Client: What is the target, and where does the binder sit?

Consultant: It is a redoxin domain-containing protein from Micrococcales. The binder, a nanobody, sits on loops and the neighbouring helices and strands. Every structure and outcome here is a computed prediction, with no assay behind it.

Client: The target sequence is: MSRPVRAVLATALVSLTLLSGCSTESSELAEQASAGDNKSYISGDGEIVRYAPEDRLEPVTLSGPTVTGDEWSLEDQRGSVVVLNKWGSWCPPCVEETPELVAAWEEIQSMDAPVTMVGLNFRESPQTGAAFAARYGMTYPSLADEDGILPLELQGRAQATPTTLVIDQEGRIAATVAGPLTRATLIGLVEDVLQDGDGGGDG

The starting nanobody is: QVQLQESGGGLVQPGGSLRLSCAASGSISNLLAMGWYRQPPGKQREWVATIPRDGSTKYADSVKGRFAISRDNAKNTVYLQMNDLKPEDTAVYYCNAKIGLTLSWGQGTQVTVSS

Computed backbone of the complex, before any changes:
């Protein structure tokens, strides 16, 4: 009788301690991202940088075929916030973050605001990228970039893989995340960029 | 799908005004945004203005203060009021509509600003 009770109690304690650590770290990143003062923040989700509207560079241009053969253009997305994720199936941290990105995309689609998402399938064949996207439920488009040249259009702000950019309604990079991210971090950044455009101090 | 028809283009002198219209028909209840683009002669298509469902309009820097986008929901029509027109505003103007990931485009209307 004493052995089964001890085993159950020990298992419960270990489970509780593991769960607490992950939740706290995600919350801190979301708070850091919402500060919005161009400072670099280092945390468990990697490096997050936000740019105030007056500090954003020129609009980014980026276009080409997707991994499924359709044409896609960032320039055609103006008036919307765009999440751009640089990834590859060969990239273990990209694979690790994919469920978080898919969950964020589902939440973005339920927003009553013009927000969209695009991948940049970096340095692999379009056939390989498309197969991975289909298998893992990545229902947003990904630009094909087998030759790895598209990041040259991103103002030096997508050197790491993965990197996620949040691009504002005018096409300017408003936030960067170098390294894997969580759904909560991404949604927080998107909401902040949406609110920046409402003239909360800028006319 | 959504069908878009632009009208209101024409020839105008510098400093003049035009009002473009874009009538939408079809499955329009799920539109997230409508907007205007333009293609100047020999150049790539460029963004002009967007009106999202919530009405928080956005404009390209080159047209801020001169152009105004608006919507009449009863007529399913989006307008672009263009004031203080300049020769560099000469372009084919295209209306677009955004439904989820899909963009629909109109056929375009020519605007020519010439003295």
């Amino acid at each position: 009788m004493s052995r089964p009770v001890r085993a159950v109690l020990a298992t419960a304690l270990v489970s509780l301690t593991l769960l607490s650590g992950c939740s706290t770290e995600s919350s801190e990143l979301a708070e850091q991202a919402s500060a919005g003062d161009n400072k670099s923040y280092i945390s468990g989700d990697g490096e997050i940088v936000r740019y105030a509207p007056e500090d954003r560079l020129e609009p980014v241009t980026l276009s080409g075929p997707t991994v499924t053969g359709d044409e896609w253009s960032l320039e055609d997305q103006r008036g919307s916030v765009v999440v751009l994720n640089k990834w590859g199936s060969w990239c273990p941290p990209c694979v690790e973050e994919t469920p978080e990105l898919v969950a964020a995309w589902e939440e973005i689609q339920s927003m009553d605001a013009p927000v969209t998402m695009v991948g940049l399938n970096f340095r692999e064949s379009p056939q390989t990228g498309a197969a991975f996207a289909a298998r893992y439920g990545m229902t947003y488009p990904s630009l094909a970039d087998e030759d790895g040249i598209l990041p040259l259009e991103l103002q030096g702000r997508a050197q790491a893989t993965p990197t996620t950019l949040v691009i504002d309604q005018e096409g300017r990079i408003a936030a960067t995340v170098a390294g894997p991210l969580t759904r909560a971090t991404l949604i927080g950044l998107v909401e902040d960029v949406l609110q920046d455009g409402d003239g909360g101090g800028d006319g | 799908q959504v069908q878009l028809q632009e009208s209101g283009g024409g020839l105008v002198q510098p400093g003049g005004s035009l009002r473009l219209s874009c009538a939408a028909s079809g499955s329009i209840s799920n539109l997230l945004a409508m907007g205007w683009y333009r293609q100047p002669p020999g150049k790539q298509r460029e963004w002009v203005a967007t009106i999202p469902r919530d009405g928080s309009t956005k404009y390209a820097d080159s047209v801020k203060g001169r152009f105004a986008i608006s919507r009449d929901n009863a007529k399913n029509t989006v307008y672009l009021q263009m004031n203080d027109l300049k020769p560099e505003d000469t372009a084919v103007y295209y209306c677009n509509a955004k439904i989820g990931l899909t963009l629909s485009w109109g056929q375009g209307t020519q605007v020519t600003v010439s003295s």

Numbering runs sequentially along each chain, without an antibody scheme. Each step edits the incumbent, the best binder so far.

Take T50S+L103E. Binder T50, in CDR2, hydrogen-bonds to the target's R78 backbone and rests on G79, while L103, in CDR3, lies against target D76. Does the pair hurt binding?

Consultant: Yes, predicted binding suffers badly, and no reliable pose emerges. Glutamate beside D76 could be repelled, but the serine may also contribute. The starting design stays.

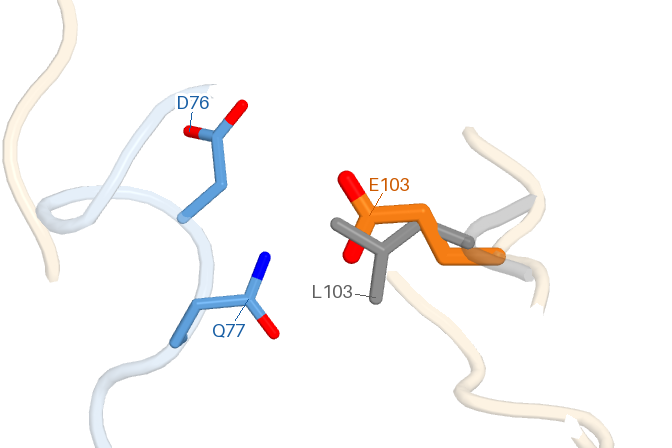
L103E overlaid on the earlier pose near D76 and Q77, with the old side chain gray, the new one orange and target residues blue. Each close-up shows one of several predicted models, with close polar atoms joined by dashes; the discussion ignores those that don't recur across predictions.

Client: In P52Y+L101G, the CDR2 proline touches target P114, and the CDR3 leucine touches target W105 and P141. Does this favour binding or disfavour it?

Consultant: The predictions favour it, making it the incumbent. Y52 lies against target G79 and P114 and hydrogen-bonds to the G79 backbone, while G101's backbone bonds to target T116. Binder L32 reaches D112, and binder K98 meets G79 and bonds to the R78 backbone. Binder Y37 and T50 lose their bonds to target E75 and R78, respectively. The nanobody seems to settle differently, and neither edit alone can be credited.

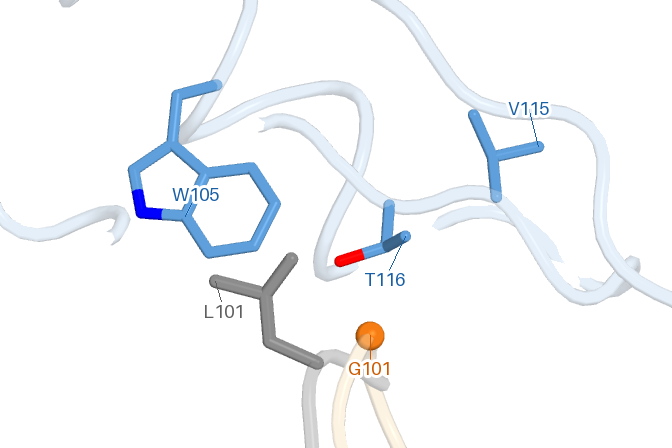
L101G near target W105, V115 and T116, with the old binder overlaid on the new pose.

Client: Does L103Q, replacing the leucine against target D76, weaken or strengthen the grip?

Consultant: It strengthens the predicted grip and is carried forward. Q103 hydrogen-bonds to the target's D76 backbone and Q77, and binder L32 adds contact with A113. A neutral amide probably suits this polar spot by making bonds leucine cannot, without adding negative charge.

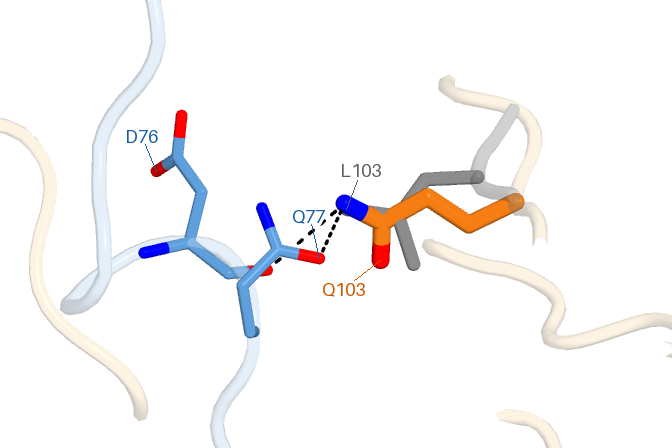
L103Q beside target D76 and Q77.

Client: Evaluate K58H. This CDR2 lysine leans on target Q169 and hydrogen-bonds to the G197 backbone. Better binder, worse or equivalent?

Consultant: A far worse binder, as modelled. H58 keeps no lasting contact with the target, perhaps because it lacks lysine's reach and charged tip.

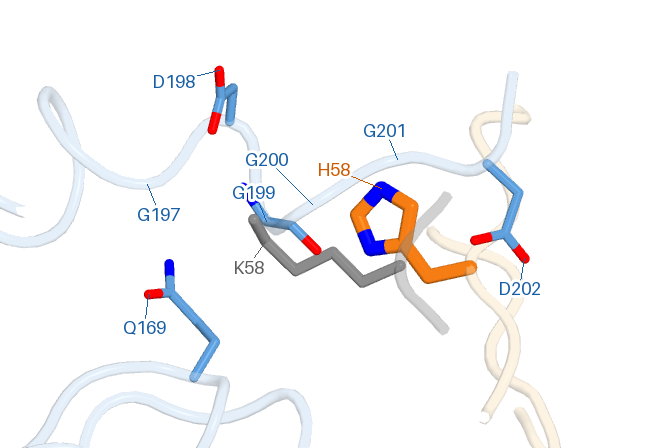
K58H with target Q169 and the G197 to D202 stretch.

Client: Binder L32, in CDR1, covers target D112, A113 and P114, and G101 bonds to T116. What's the verdict on L32Q+G101R?

Consultant: Very unfavourable in prediction, with no dependable placement. Losing a hydrophobic contact or crowding the glycine's spot could explain it, but the edits cannot be separated.

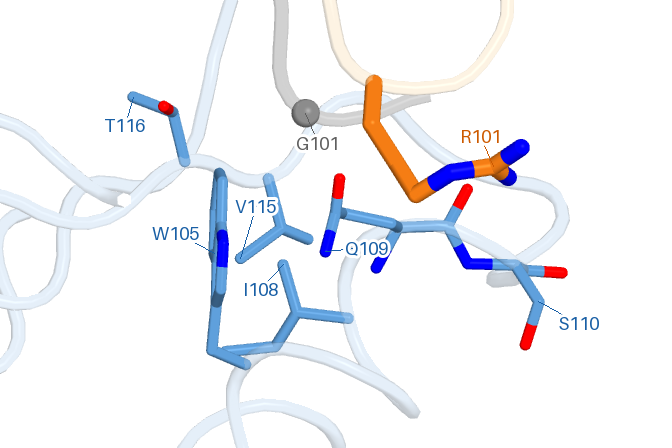
G101R overlaid on the earlier pose near target W105, Q109, V115 and T116.

Client: Binder K98, in CDR3, bonds to the target's R78 backbone and runs along G79, S80 and P114. Does K98I hurt binding?

Consultant: Yes, computed binding drops sharply. Isoleucine still touches G79 and P114, and binder K58 gains contact with G197, but the R78 bond and S80 contact go. Hydrophobic contact apparently cannot replace lysine's amino group.

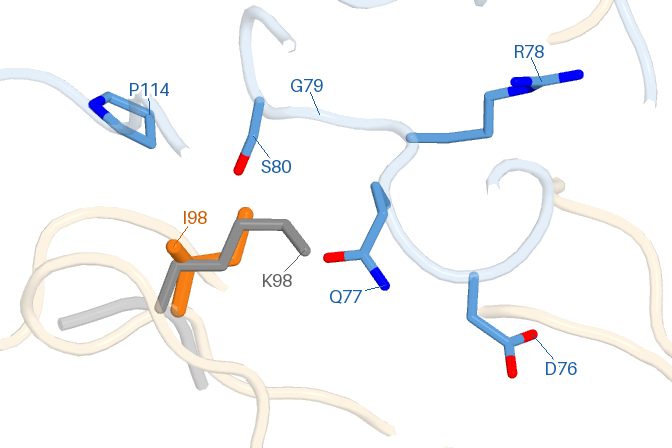
K98I beside target D76 to S80 and P114.

Client: L32G+Q103N alters the leucine over target D112 to P114 and the glutamine bonded to D76 and Q77. Favoured or disfavoured?

Consultant: Strongly disfavoured by the predictions. G32 only grazes D112 and P114, and N103 keeps the Q77 bond but loses D76. Binder A33 picks up P114 as K98 leaves it. Both replacements may be too short, though their shares are unknown.

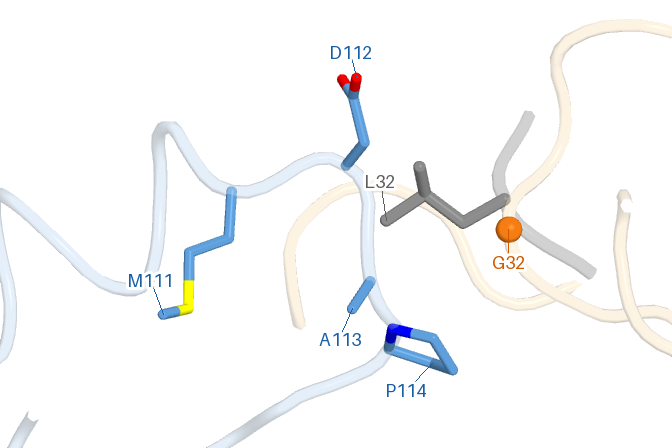
L32G beside target M111, D112, A113 and P114.

Client: Binder Y52 bonds to the target's G79 backbone and lies against G79 and P114. Does Y52R weaken or strengthen the grip?

Consultant: It greatly weakens the expected grip, leaving the pose uncertain. Arginine can donate hydrogen bonds, but its flexible, charged chain may be a poor substitute for a ring against proline.

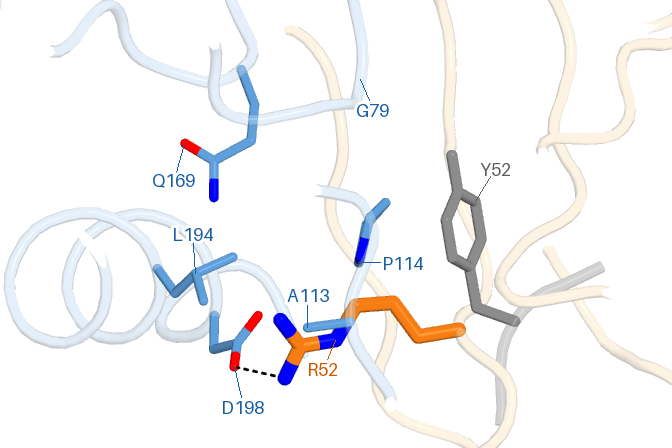
Y52R with target G79, A113, P114 and Q169.

Client: Evaluate Y52L+K58S, replacing the tyrosine on target G79 and P114 and the lysine on Q169 and G197.

Consultant: A much worse predicted binder. L52 retains only P114, S58 has no persistent partner, and binder K98 loses its R78 bond. The lost backbone bonds probably matter, though neither edit is isolated.

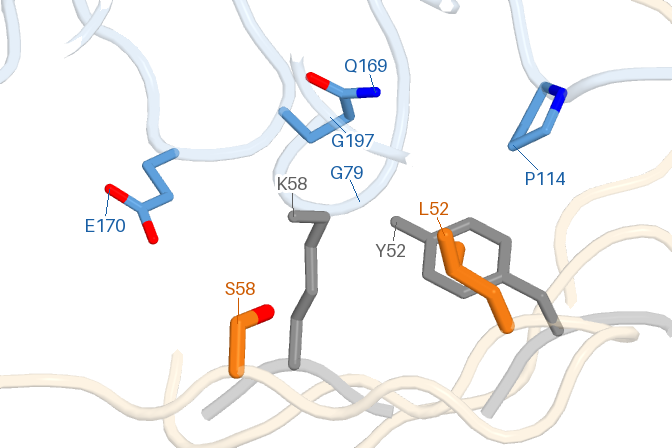
Y52L+K58S with target G79, P114, Q169, E170 and G197.

Client: What's the verdict on Y52F, at that same tyrosine bonded to target G79?

Consultant: Unfavourable, with weaker predicted binding. The ring still meets G79 and P114, but the hydrogen bond disappears. Since only the hydroxyl is removed, that bond appears useful in itself.

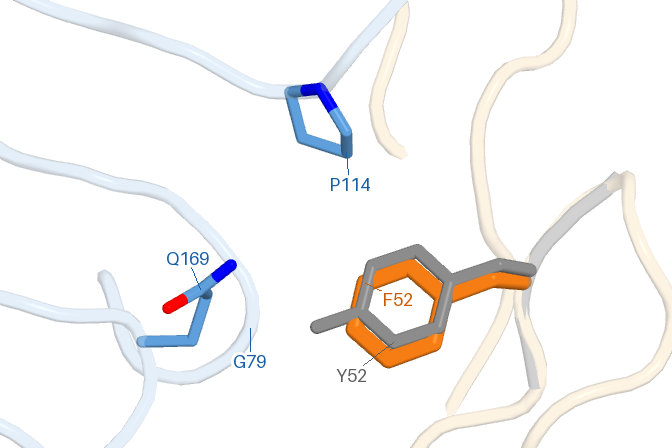
Y52F beside target G79, P114 and Q169.

Client: L32H+Y52W changes the leucine on target D112 to P114 and the tyrosine on G79 and P114. Does it hurt binding?

Consultant: Yes, severely in prediction, and no convincing complex forms. Histidine is more polar than leucine, and tryptophan is bulkier than tyrosine and lacks its hydroxyl. Either could be responsible.

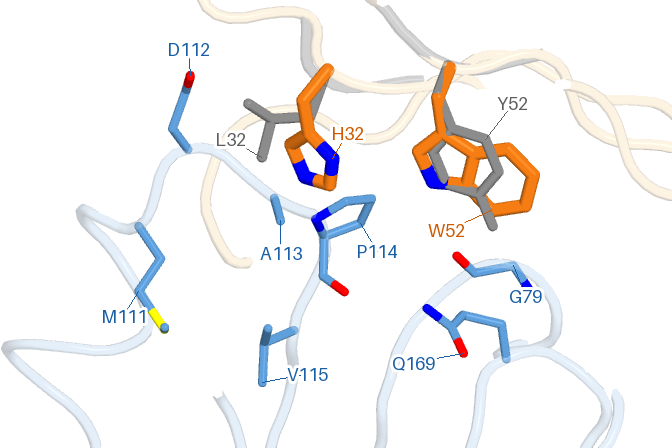
L32H+Y52W overlaid on the earlier pose near target G79, M111 to V115 and Q169.

Client: Does L32E alone, at the leucine touching target D112, A113 and P114, favour binding or disfavour it?

Consultant: It heavily disfavours modelled binding, with no trustworthy pose. It likely trades a nonpolar fit against alanine and proline for a negative charge beside D112.

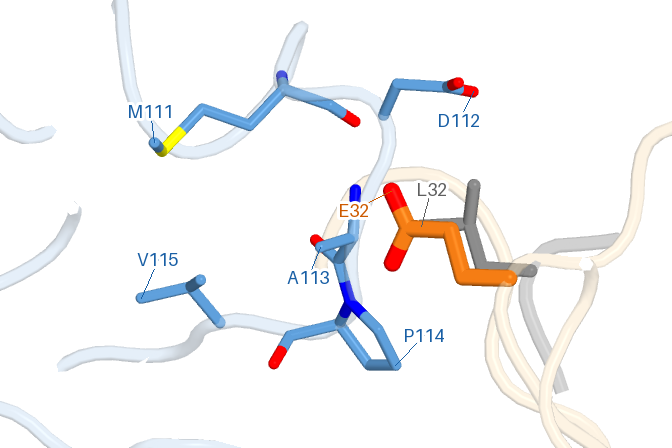
L32E overlaid on the earlier pose near target M111 to V115.

Client: Binder R53, in CDR2, forms a salt bridge with target D112, and G100, in CDR3, just brushes Q109. Does R53K+G100P weaken or strengthen the grip?

Consultant: The predicted grip is far weaker and the placement unresolved. Lysine keeps the charge but changes its geometry, while proline restricts the backbone. The cause remains open.

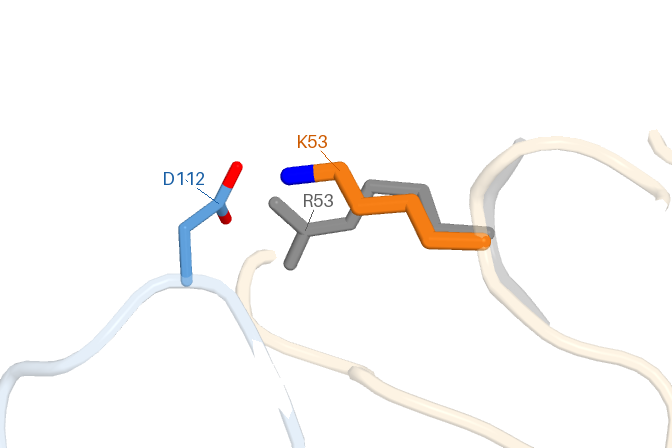
R53K overlaid on the earlier pose beside target D112.

Client: Evaluate K58F, at the lysine touching target Q169 and bonded to the G197 backbone.

Consultant: A far worse binder by prediction. F58 touches Q169 and G197 but makes no hydrogen bond, and binder Y52 stops resting on G79. Together with histidine and serine, this suggests the position needs a long hydrogen-bond donor.

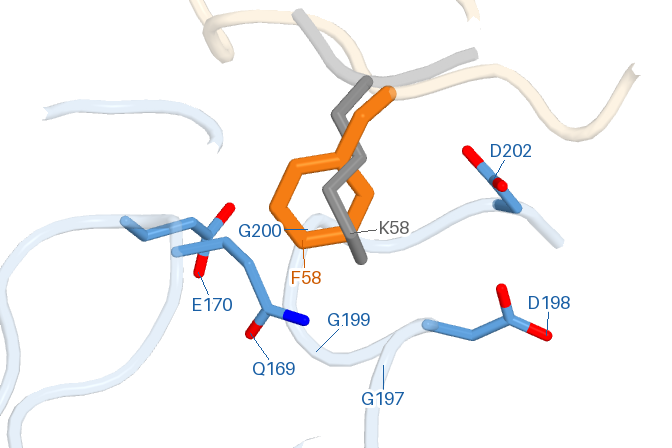
K58F with target Q169, E170 and G197 to G200.

Client: What's the verdict on L32Y+G100Y, where the leucine covers target D112 to P114 and the glycine skims Q109?

Consultant: Strongly unfavourable for predicted binding, without a credible pose. Either ring might crowd the interface, but there are no contacts to confirm that.

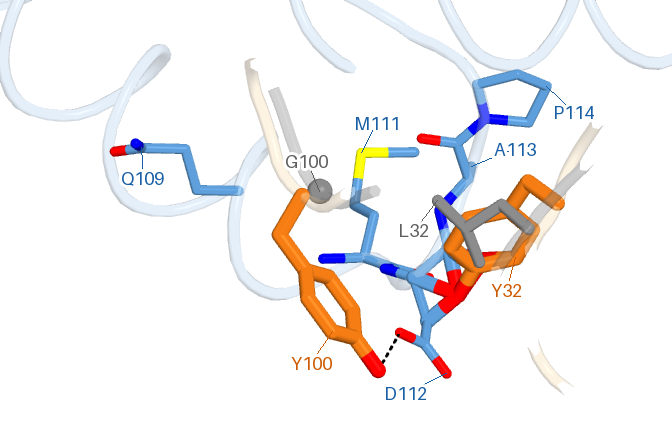
L32Y+G100Y with target Q109 and M111 to P114.

Client: Binder G101 bonds to target T116 through its backbone. Does G101E hurt binding?

Consultant: Yes, computed binding is far poorer, with no settled pose. As with the arginine variant, a side chain may obstruct the close approach to T116. Leucine sat here in the starting design, but without that bond.

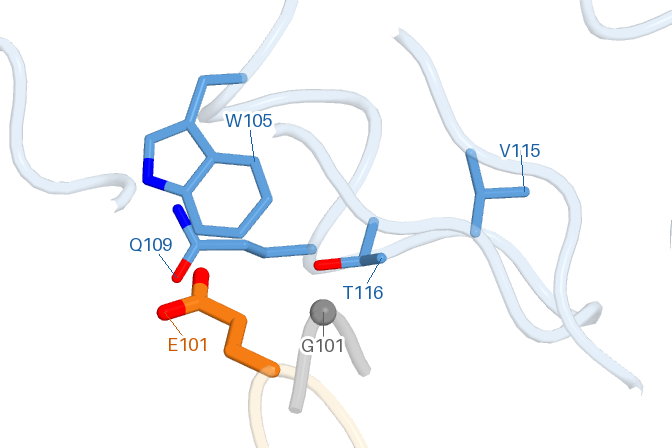
G101E overlaid on the earlier pose near target W105, Q109, V115 and T116.

Client: Which design is best overall?

Consultant: The incumbent carrying P52Y+L101G+L103Q. It is predicted to bind far better than the start, with a confidently modelled interface.

Its sequence is: QVQLQESGGGLVQPGGSLRLSCAASGSISNLLAMGWYRQPPGKQREWVATIYRDGSTKYADSVKGRFAISRDNAKNTVYLQMNDLKPEDTAVYYCNAKIGGTQSWGQGTQVTVSS

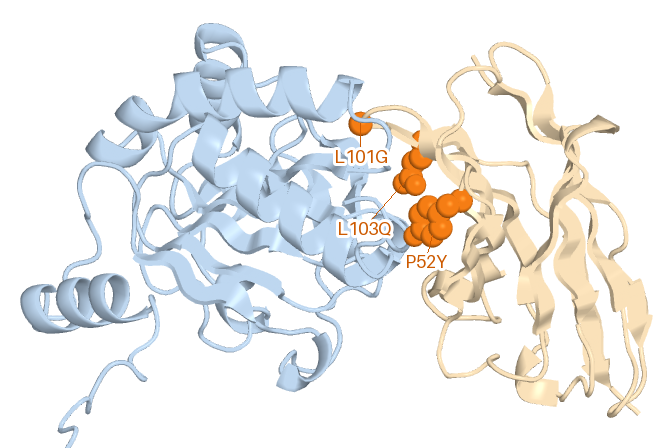
The whole final complex, with the target pale blue, the binder pale orange and the side chains of P52Y+L101G+L103Q as orange spheres.

Client: What does this target want from a binder?

Consultant: The predictions favour hydrogen bonds to its backbone, supported by close packing. On the binder, that means tyrosine at 52 for target G79 and P114, lysine at 98 for R78, lysine at 58 for G197, and glutamine at 103 for D76 and Q77. They also favour leucine at 32 over D112 to P114, and glycine at 101 beside T116.

Binder R53 pairs with target D112, though it is never edited alone. The unedited framework contributes too: binder Y37, R45 and W105 gather around target D76, and W47 meets R78 and E170.

The predictions argue against acidic side chains at binder 32 and 101, and against giving up the hydrogen-bonding tips at 52, 58 and 98, even when the replacement still touches the target. Glutamate at 103 and proline or tyrosine at 100 are also suspect, though only from paired edits.